The target was a response regulator receiver protein from the Microgenomates group.

Target sequence: MKKILIIEDDFYIRSLYRQSFLNANYEVDEAADGDEALNLFKTRNYDIILLDIMLPRVNGLDVLRIIRSIASPKSKTSVFVMTNLGSGNETNEAMKIGANKCILKANYEPHQLVKEVDDYLLSKNTANASSQTTVPQSSS

Starting antibody Fv, numbered sequentially along each chain: VH: DVQLKQSGPGLVQPSQSLSITCTVSGFGFSSFSYHWVRQSPGKGLEWLGVIIPFGVGFYNAAFISRLTISKDNSKSQVFFKMNSLQANDTGIYYCGRALSSGIIGYWGQGTSVTVSS VL: DIQMTQTTSSLSASLGDRVTISCRASQDVSYYLNWYQQKPDGTVKLLIYYASRLYSGVPSRFSGSGSGTDYSLTISNLEQEDIATYFCQQYYGKTATFGGGTKLEIK

Co-folded model of the target and the binder:
Amino acid sequence: MKKILIIEDDFYIRSLYRQSFLNANYEVDEAADGDEALNLFKTRNYDIILLDIMLPRVNGLDVLRIIRSIASPKSKTSVFVMTNLGSGNETNEAMKIGANKCILKANYEPHQLVKEVDDYLLSKNTANASSQTTVPQSSS
Amino acid sequence: DVQLKQSGPGLVQPSQSLSITCTVSGFGFSSFSYHWVRQSPGKGLEWLGVIIPFGVGFYNAAFISRLTISKDNSKSQVFFKMNSLQANDTGIYYCGRALSSGIIGYWGQGTSVTVSS
Amino acid sequence: DIQMTQTTSSLSASLGDRVTISCRASQDVSYYLNWYQQKPDGTVKLLIYYASRLYSGVPSRFSGSGSGTDYSLTISNLEQEDIATYFCQQYYGKTATFGGGTKLEIK
Repeated sequence: MKKILIIEDDFYIRSLYRQSFLNANYEVDEAADGDEALNLFKTRNYDIILLDIMLPRVNGLDVLRIIRSIASPKSKTSVFVMTNLGSGNETNEAMKIGANKCILKANYEPHQLVKEVDDYLLSKNTANASSQTTVPQSSS
Repeated sequence: DVQLKQSGPGLVQPSQSLSITCTVSGFGFSSFSYHWVRQSPGKGLEWLGVIIPFGVGFYNAAFISRLTISKDNSKSQVFFKMNSLQANDTGIYYCGRALSSGIIGYWGQGTSVTVSS
Repeated sequence: DIQMTQTTSSLSASLGDRVTISCRASQDVSYYLNWYQQKPDGTVKLLIYYASRLYSGVPSRFSGSGSGTDYSLTISNLEQEDIATYFCQQYYGKTATFGGGTKLEIK
């Protein structure tokens, strides 16, 4: 069973995402702010994190920086950054910090977001399987 | 600049429907949530509902059976429709645009609604 | 629903005064609290969001504070244009709710 953490302070958007991923057989944890999110992240493992840029008290990109800075394999957890505005500056900054994808919320109905996540995780598992079966030749 | 302009005032007879159009100028209409709030002498300010960016409405439980919020992204318009109005629905109805979440950063001018007895 | 209480419905103060308007929630709202100003003509503006963040263009004489269930709006150096009704609003719960308002009058 795939496990997702949804980090979104908007109750209505978060509730809709939760229900959509539950319907898709995900185990779902939720956080409404960065502190709650980081506490869950410290104690649990996730296949993917949905992270809103606009969080109470902190920029969501600061949460991403913390996730990526942890001395643990968990620092590699897949993260989709969610935004209301498709500004190139936000998108570029998120990708530089280590987001795996940026999603403009208005472009994705909940079932479409589930599909994006499913397709991403499938492609990641295929890439990981290829990497595990292929050892790079280090010849000169 | 973001501005929200509401359709004109309404005199509504009991049991009739109320329709208000909120026309939004400025950038980014489709990417924001829009809230509706009313003000009445008996209950002060009441949150009625919201429409989020992908067009799904969420409503105050007290109004869900008779309230529909919708929008048209191509016209930058949000629509409010409430059925079966009664005298205690008299008040001023506001549309608002969220900065984020439930933070209503821009408010319409209000639509005065009177439900005659 | 989370009930928001502003126990002072009306407040009179002099120009230049510091006034504090209180707001209490029926449960912890974790800083998900806004303050709005409604002018006598019905115009509504956001003043403070997320308990203490000053909205763009709002004079710095406005400030917000508090945590948990207890929040306050402070207006320092009161000016004539501050004649208005002030509302708190929580957005922590399923249904956003407003306080009953505090009407501020000069003198």

All structures, and every gain, loss or preservation of binding, were computed rather than measured.

## Mutant 1: VH S31Y

The substitution S31Y, in CDR-H1, was predicted to weaken binding. VH Ser31 had hydrogen-bonded to the backbone of target Asn84, whereas the mutant could not be placed reliably on the target. A small polar side chain may fit there better than a bulky ring. The starting design remained the template for further substitutions.

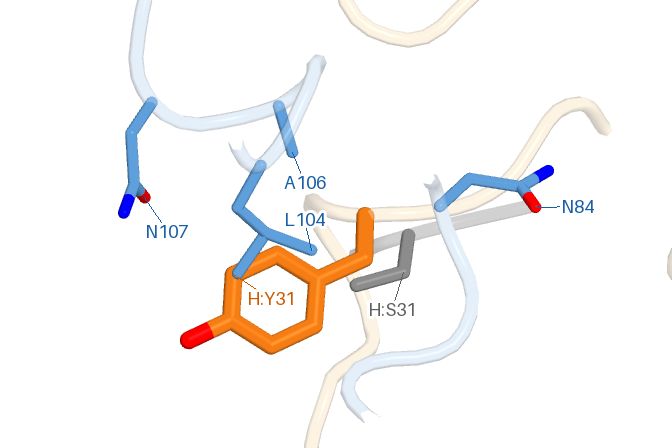
VH S31Y near target Asn84, Leu104, Ala106 and Asn107, with the old side chain gray, the new one orange and target residues blue. The close-ups each come from a single predicted structure, whose polar contacts are dashed; some don't hold up in repeat predictions, and the text doesn't count them.

## Mutant 2: VH F54W

With F54W in CDR-H2, computed binding went up, and this mutant became the template. VH Phe54 had rested against target Leu16, Tyr17, Glu109 and Pro110. Tryptophan kept these contacts, reached Ile13 and hydrogen-bonded to the Lys105 backbone, although VH Pro53 lost contact with target Ala106. The indole probably helped by offering both a broader surface and an NH donor, which phenylalanine lacks.

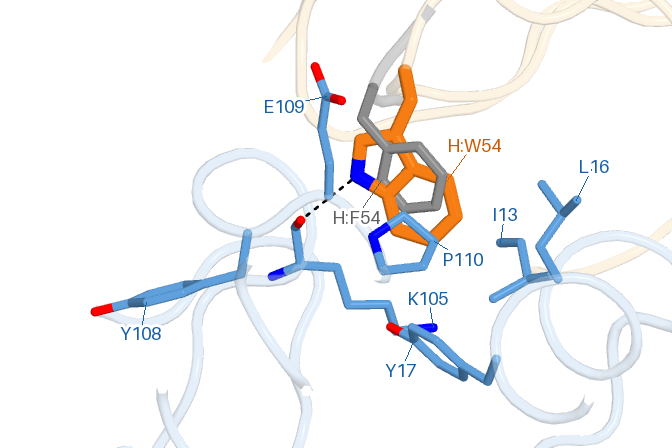
VH F54W among target Ile13, Leu16, Tyr17, Lys105, Tyr108, Glu109 and Pro110.

## Mutant 3: VH G28L

G28L, in CDR-H1, left predicted binding about the same. VH Gly28 had made no lasting contact, while leucine lay against target Leu85, and VH Trp54 also gained target Tyr108. The added hydrophobic contact brought no clear benefit, and the substitution was not kept.

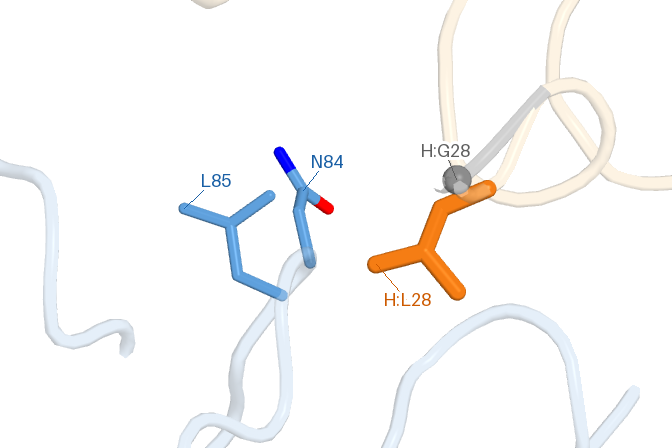
VH G28L beside target Asn84 and Leu85.

## Mutant 4: VH W54L

The CDR-H2 mutant W54L was far less likely to bind, by the model. VH Trp54 had bridged target Ile13, Leu16 and Tyr17 and the stretch from Lys105 to Pro110; with leucine, no dependable binding arrangement emerged. The order of tryptophan, then phenylalanine, then leucine suggested that this site favored a large aromatic ring over hydrophobicity alone. The template retained tryptophan.

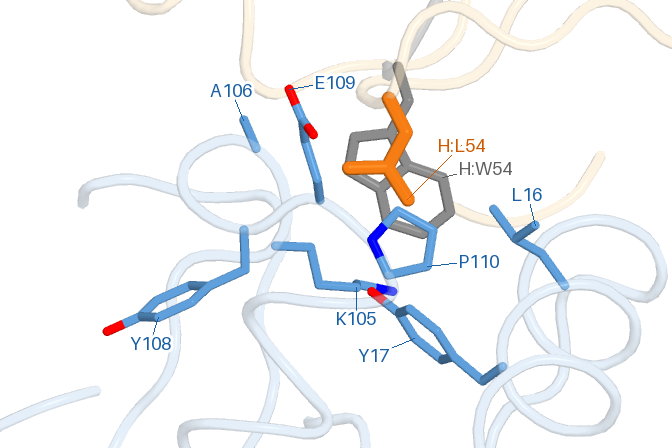
VH W54L with target Leu16, Tyr17, Lys105, Glu109 and Pro110.

## Mutant 5: VH S100R

S100R, in CDR-H3, was predicted to strengthen binding and was carried forward. VH Ser100 had hydrogen-bonded to target Asp9 and touched Met54. Arginine preserved the methionine contact and formed a salt bridge with the aspartate. Its long stem and hydrogen-bonding tip plausibly suited this pairing of nonpolar and acidic residues, though this mutant could not separate the effects of length and charge.

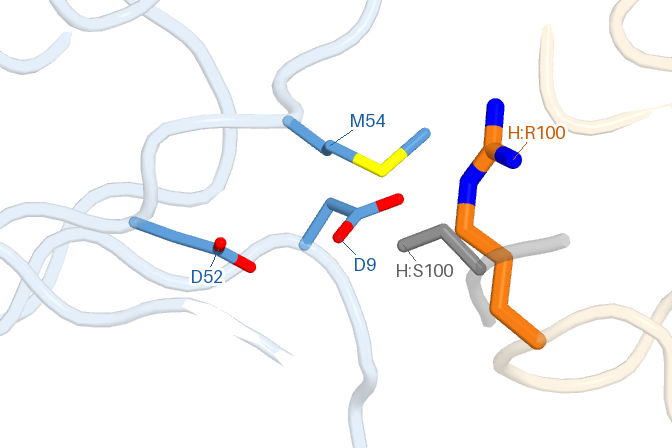
VH S100R near target Asp9, Asp52 and Met54.

## Mutant 6: VH V50P and I52F, VL Y32K

When V50P and I52F in CDR-H2 were combined with Y32K in CDR-L1, computed binding went down sharply. In the template, VH Val50 and Ile52 both contacted target Tyr12, Ile52 also met Leu16, and VL Tyr32 hydrogen-bonded to the backbone of target Ala32. The mutant gave no trustworthy complex and was dropped. Proline may have distorted the backbone, or phenylalanine crowded the target helix, but no single substitution could be blamed.

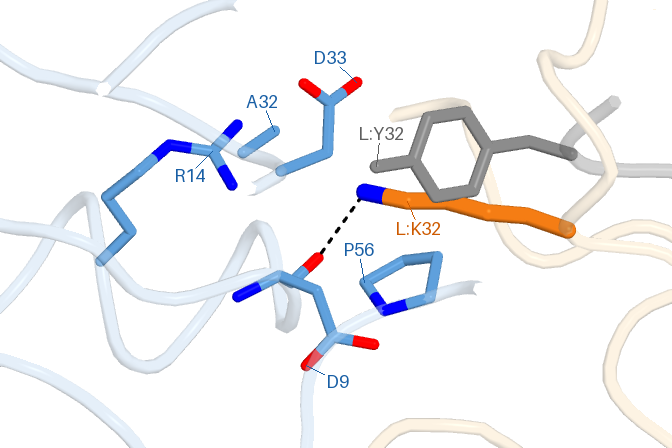
VL Y32K near target Asp9, Arg14, Ala32, Asp33 and Pro56.

## Mutant 7: VL R53Y

Computed binding was essentially unchanged by R53Y in CDR-L2. VL Arg53 had only grazed target Arg57, and tyrosine settled against it more fully. Aromatic rings can pair well with arginine, and the exchange removed a like charge, so the contacts did not explain the lack of gain. The template stayed as it was.

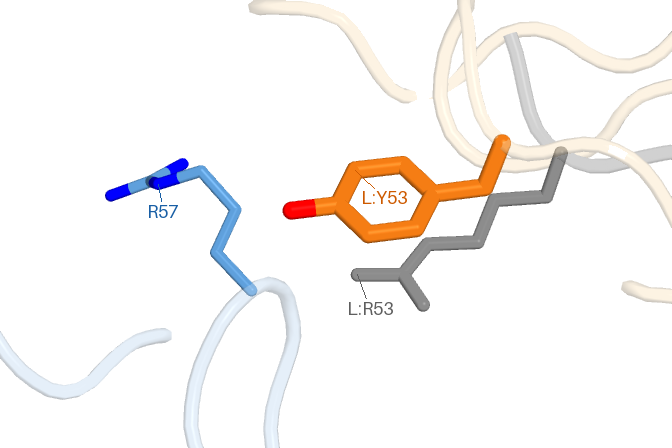
VL R53Y beside target Arg57.

## Mutant 8: VH R100S and S101Y, VL Y31K

The mutant carrying R100S and S101Y in CDR-H3 and Y31K in CDR-L1 was predicted to bind much more weakly and was discarded. At VH position 100, the salt bridge to target Asp9 became a hydrogen bond and the Met54 contact vanished. VH Tyr101 spread across target Asp9 to Tyr12, its backbone hydrogen bond moving from Asp10 to Asp9. VL Lys31 lost the tyrosine's contact with target Arg57.

Elsewhere, VH Ile52 and Val56 left target Leu16, and VL Tyr32 lost its hydrogen bond, while new contacts arose with target Ile13 and Asn84. Restoring serine probably cost something, given mutant 5, and the bulky tyrosine may have shifted the interface, but the individual shares were unresolved.

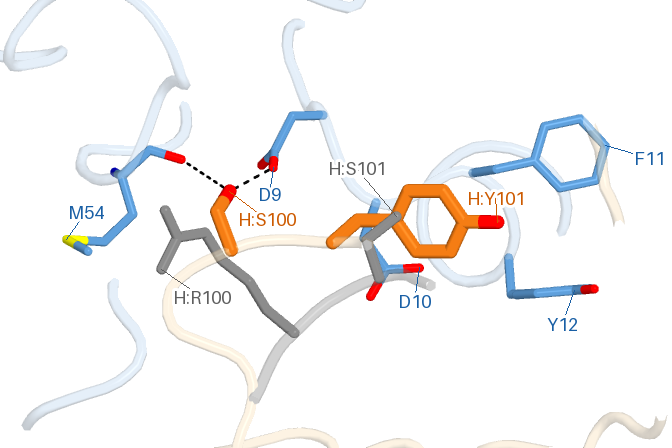
VH S101Y and R100S with target Asp9, Asp10, Phe11, Tyr12 and Met54.

## Mutant 9: VH R100Q

By the model, the CDR-H3 mutant R100Q was about as likely to bind as the template, which kept arginine. Glutamine replaced the salt bridge to target Asp9 with a hydrogen bond and still touched Met54. Since it matched arginine where serine had not, reach and polarity seemed more important than charge. Other shifts may have contributed: VL gained contacts with target Arg57 and Tyr12, while VH lost a Leu16 contact and a hydrogen bond to Asp10.

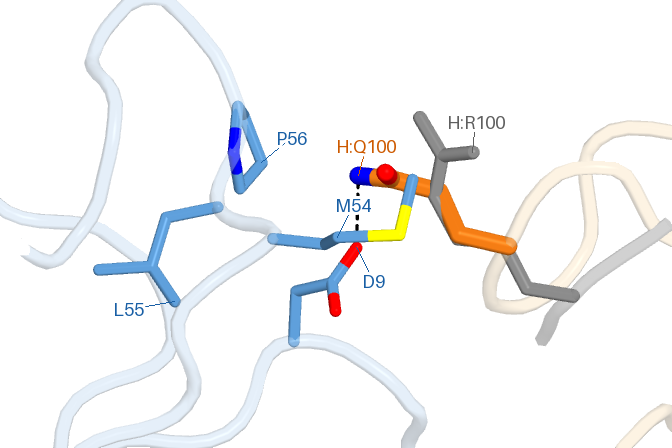
VH R100Q near target Asp9, Met54, Leu55 and Pro56.

## Mutant 10: VH P53L

With P53L in CDR-H2, the antibody was predicted to bind more tightly, and it became the template. VH Pro53 had no stable contact by this stage, whereas leucine reached target Ile13, Lys105 and Ala106. VH Arg100 also gained a hydrogen bond to the target Met54 backbone, and VH Ile52 lost target Leu16. Leucine probably filled vacant space beside VH Trp54, although freeing the backbone from proline could also have helped.

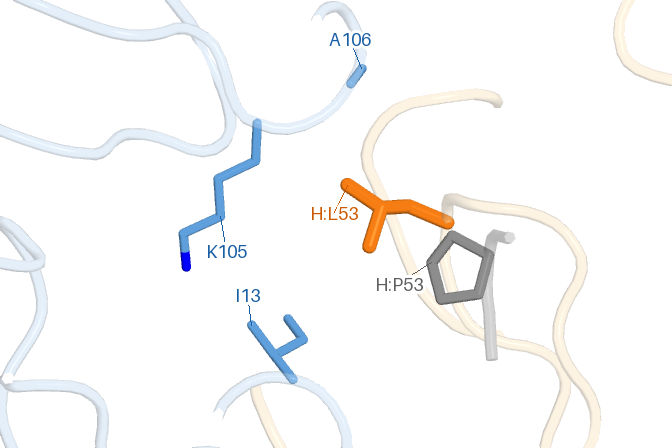
VH P53L with target Ile13, Lys105 and Ala106.

## Mutant 11: VL A96P

A96P, in CDR-L3, made little difference to computed binding and was not adopted. VL Ala96 had no persistent contact, and proline merely brushed target Tyr12, perhaps too lightly to matter. VH Ser101 gained contacts with target Asp9, while VH Arg100 lost its hydrogen bond to target Met54.

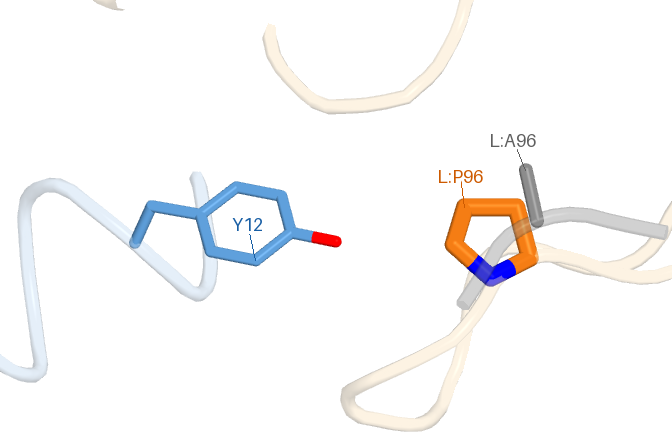
VL A96P beside target Tyr12.

## Mutant 12: VH S101A

Predicted binding held roughly steady with S101A in CDR-H3, and the template was unchanged. Like serine, alanine lay against target Asp10 and hydrogen-bonded to it through its own backbone, suggesting that the hydroxyl was dispensable. It also touched target Asp9, while the hydrogen bond from VH Arg100 to target Met54 disappeared.

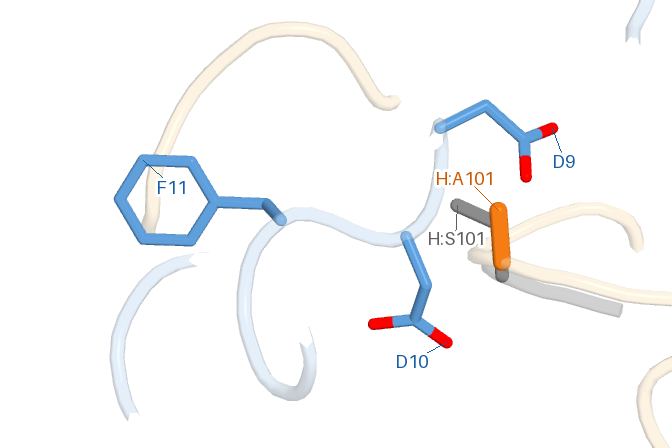
VH S101A near target Asp9, Asp10 and Phe11.

## Mutant 13: VH I52T, V56T and S101A

Together, I52T and V56T in CDR-H2 and S101A in CDR-H3 were predicted to strengthen binding, and all three entered the template. VH Ile52 had contacted target Tyr12, but threonine met Ile13 and Leu16 instead. VH Thr56 and Ala101 preserved the contacts with target Leu16 and Asp10, respectively. VH Ser31 gained a backbone hydrogen bond to target Asn84, and VH Leu53 lost target Ile13.

Because S101A alone had been neutral, the gain probably involved one or both threonines. The smaller side chain at position 52 may have fitted the helix better, but neither threonine was tested separately.

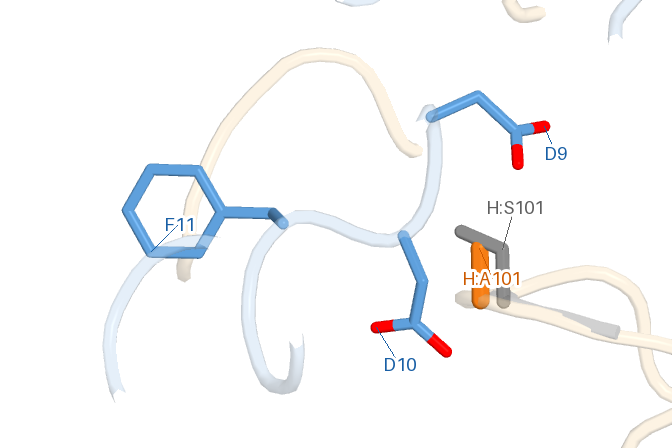
VH S101A in the triple mutant, with target Asp9, Asp10 and Phe11.

## Mutant 14: VL Y32R, T95L and A96P

Combining Y32R in CDR-L1 with T95L and A96P in CDR-L3 left computed binding about level, so none was retained. VL Arg32 kept the tyrosine's hydrogen bond to the target Ala32 backbone and added salt bridges to Asp9 and Asp33. VL positions 95 and 96, previously without steady contacts, skimmed target Tyr12, and VH Ala101 gained target Asp9. The cost of stripping water from charged groups may have offset the new salt bridges.

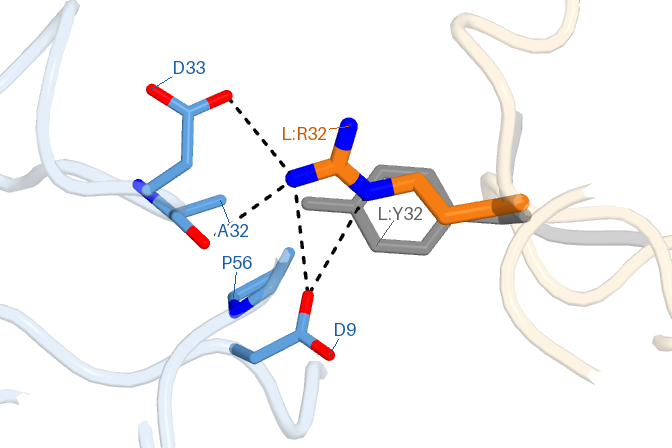
VL Y32R with target Asp9, Ala32, Asp33 and Pro56.

## The final design and the target's preferences

Mutant 13 was the best design overall, predicted to bind far more tightly than the starting antibody. It carried VH I52T, P53L, F54W, V56T, S100R and S101A, with VL unchanged.

Final sequence: VH: DVQLKQSGPGLVQPSQSLSITCTVSGFGFSSFSYHWVRQSPGKGLEWLGVITLWGTGFYNAAFISRLTISKDNSKSQVFFKMNSLQANDTGIYYCGRALRAGIIGYWGQGTSVTVSS VL: DIQMTQTTSSLSASLGDRVTISCRASQDVSYYLNWYQQKPDGTVKLLIYYASRLYSGVPSRFSGSGSGTDYSLTISNLEQEDIATYFCQQYYGKTATFGGGTKLEIK

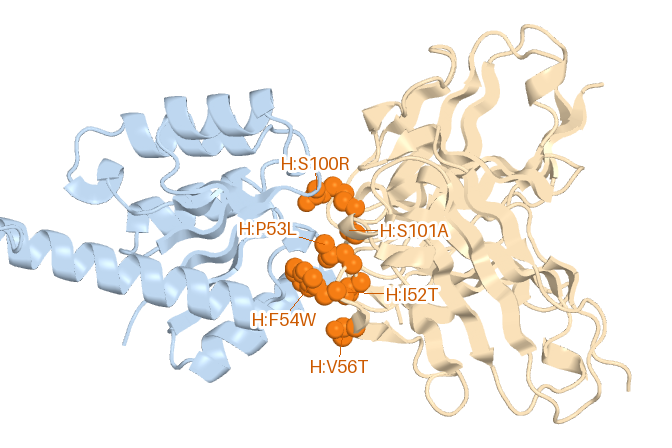
The final complex, with the target pale blue, the binder pale orange and side chains that differ from the start as orange spheres.

The predictions chiefly favored a close fit of CDR-H2 against the target helix bearing Tyr12, Ile13, Leu16 and Tyr17 and the stretch from Lys105 to Pro110. In VH, this meant a large aromatic residue at 54, preferably tryptophan, a hydrophobic leucine at 53, and compact threonines at 52 and 56, which were assessed only in combination. Opposite target Asp9, Asp10 and Met54, they favored a long polar side chain at VH 100, either arginine or glutamine, and accepted serine or alanine at 101.

Around this core, VH Trp47, Val50 and Phe58 and VL Lys94 engaged target Tyr12, while VH Phe27, Ser31 and Phe32 met the Asn84 and Leu85 loop; most of these positions were never varied. The predictions argued against leucine at VH 54, tyrosine at VH 31 and the combinations in mutants 6 and 8. Extra contacts from VH 28 or from the VL loops, even salt bridges, brought no clear computed gain.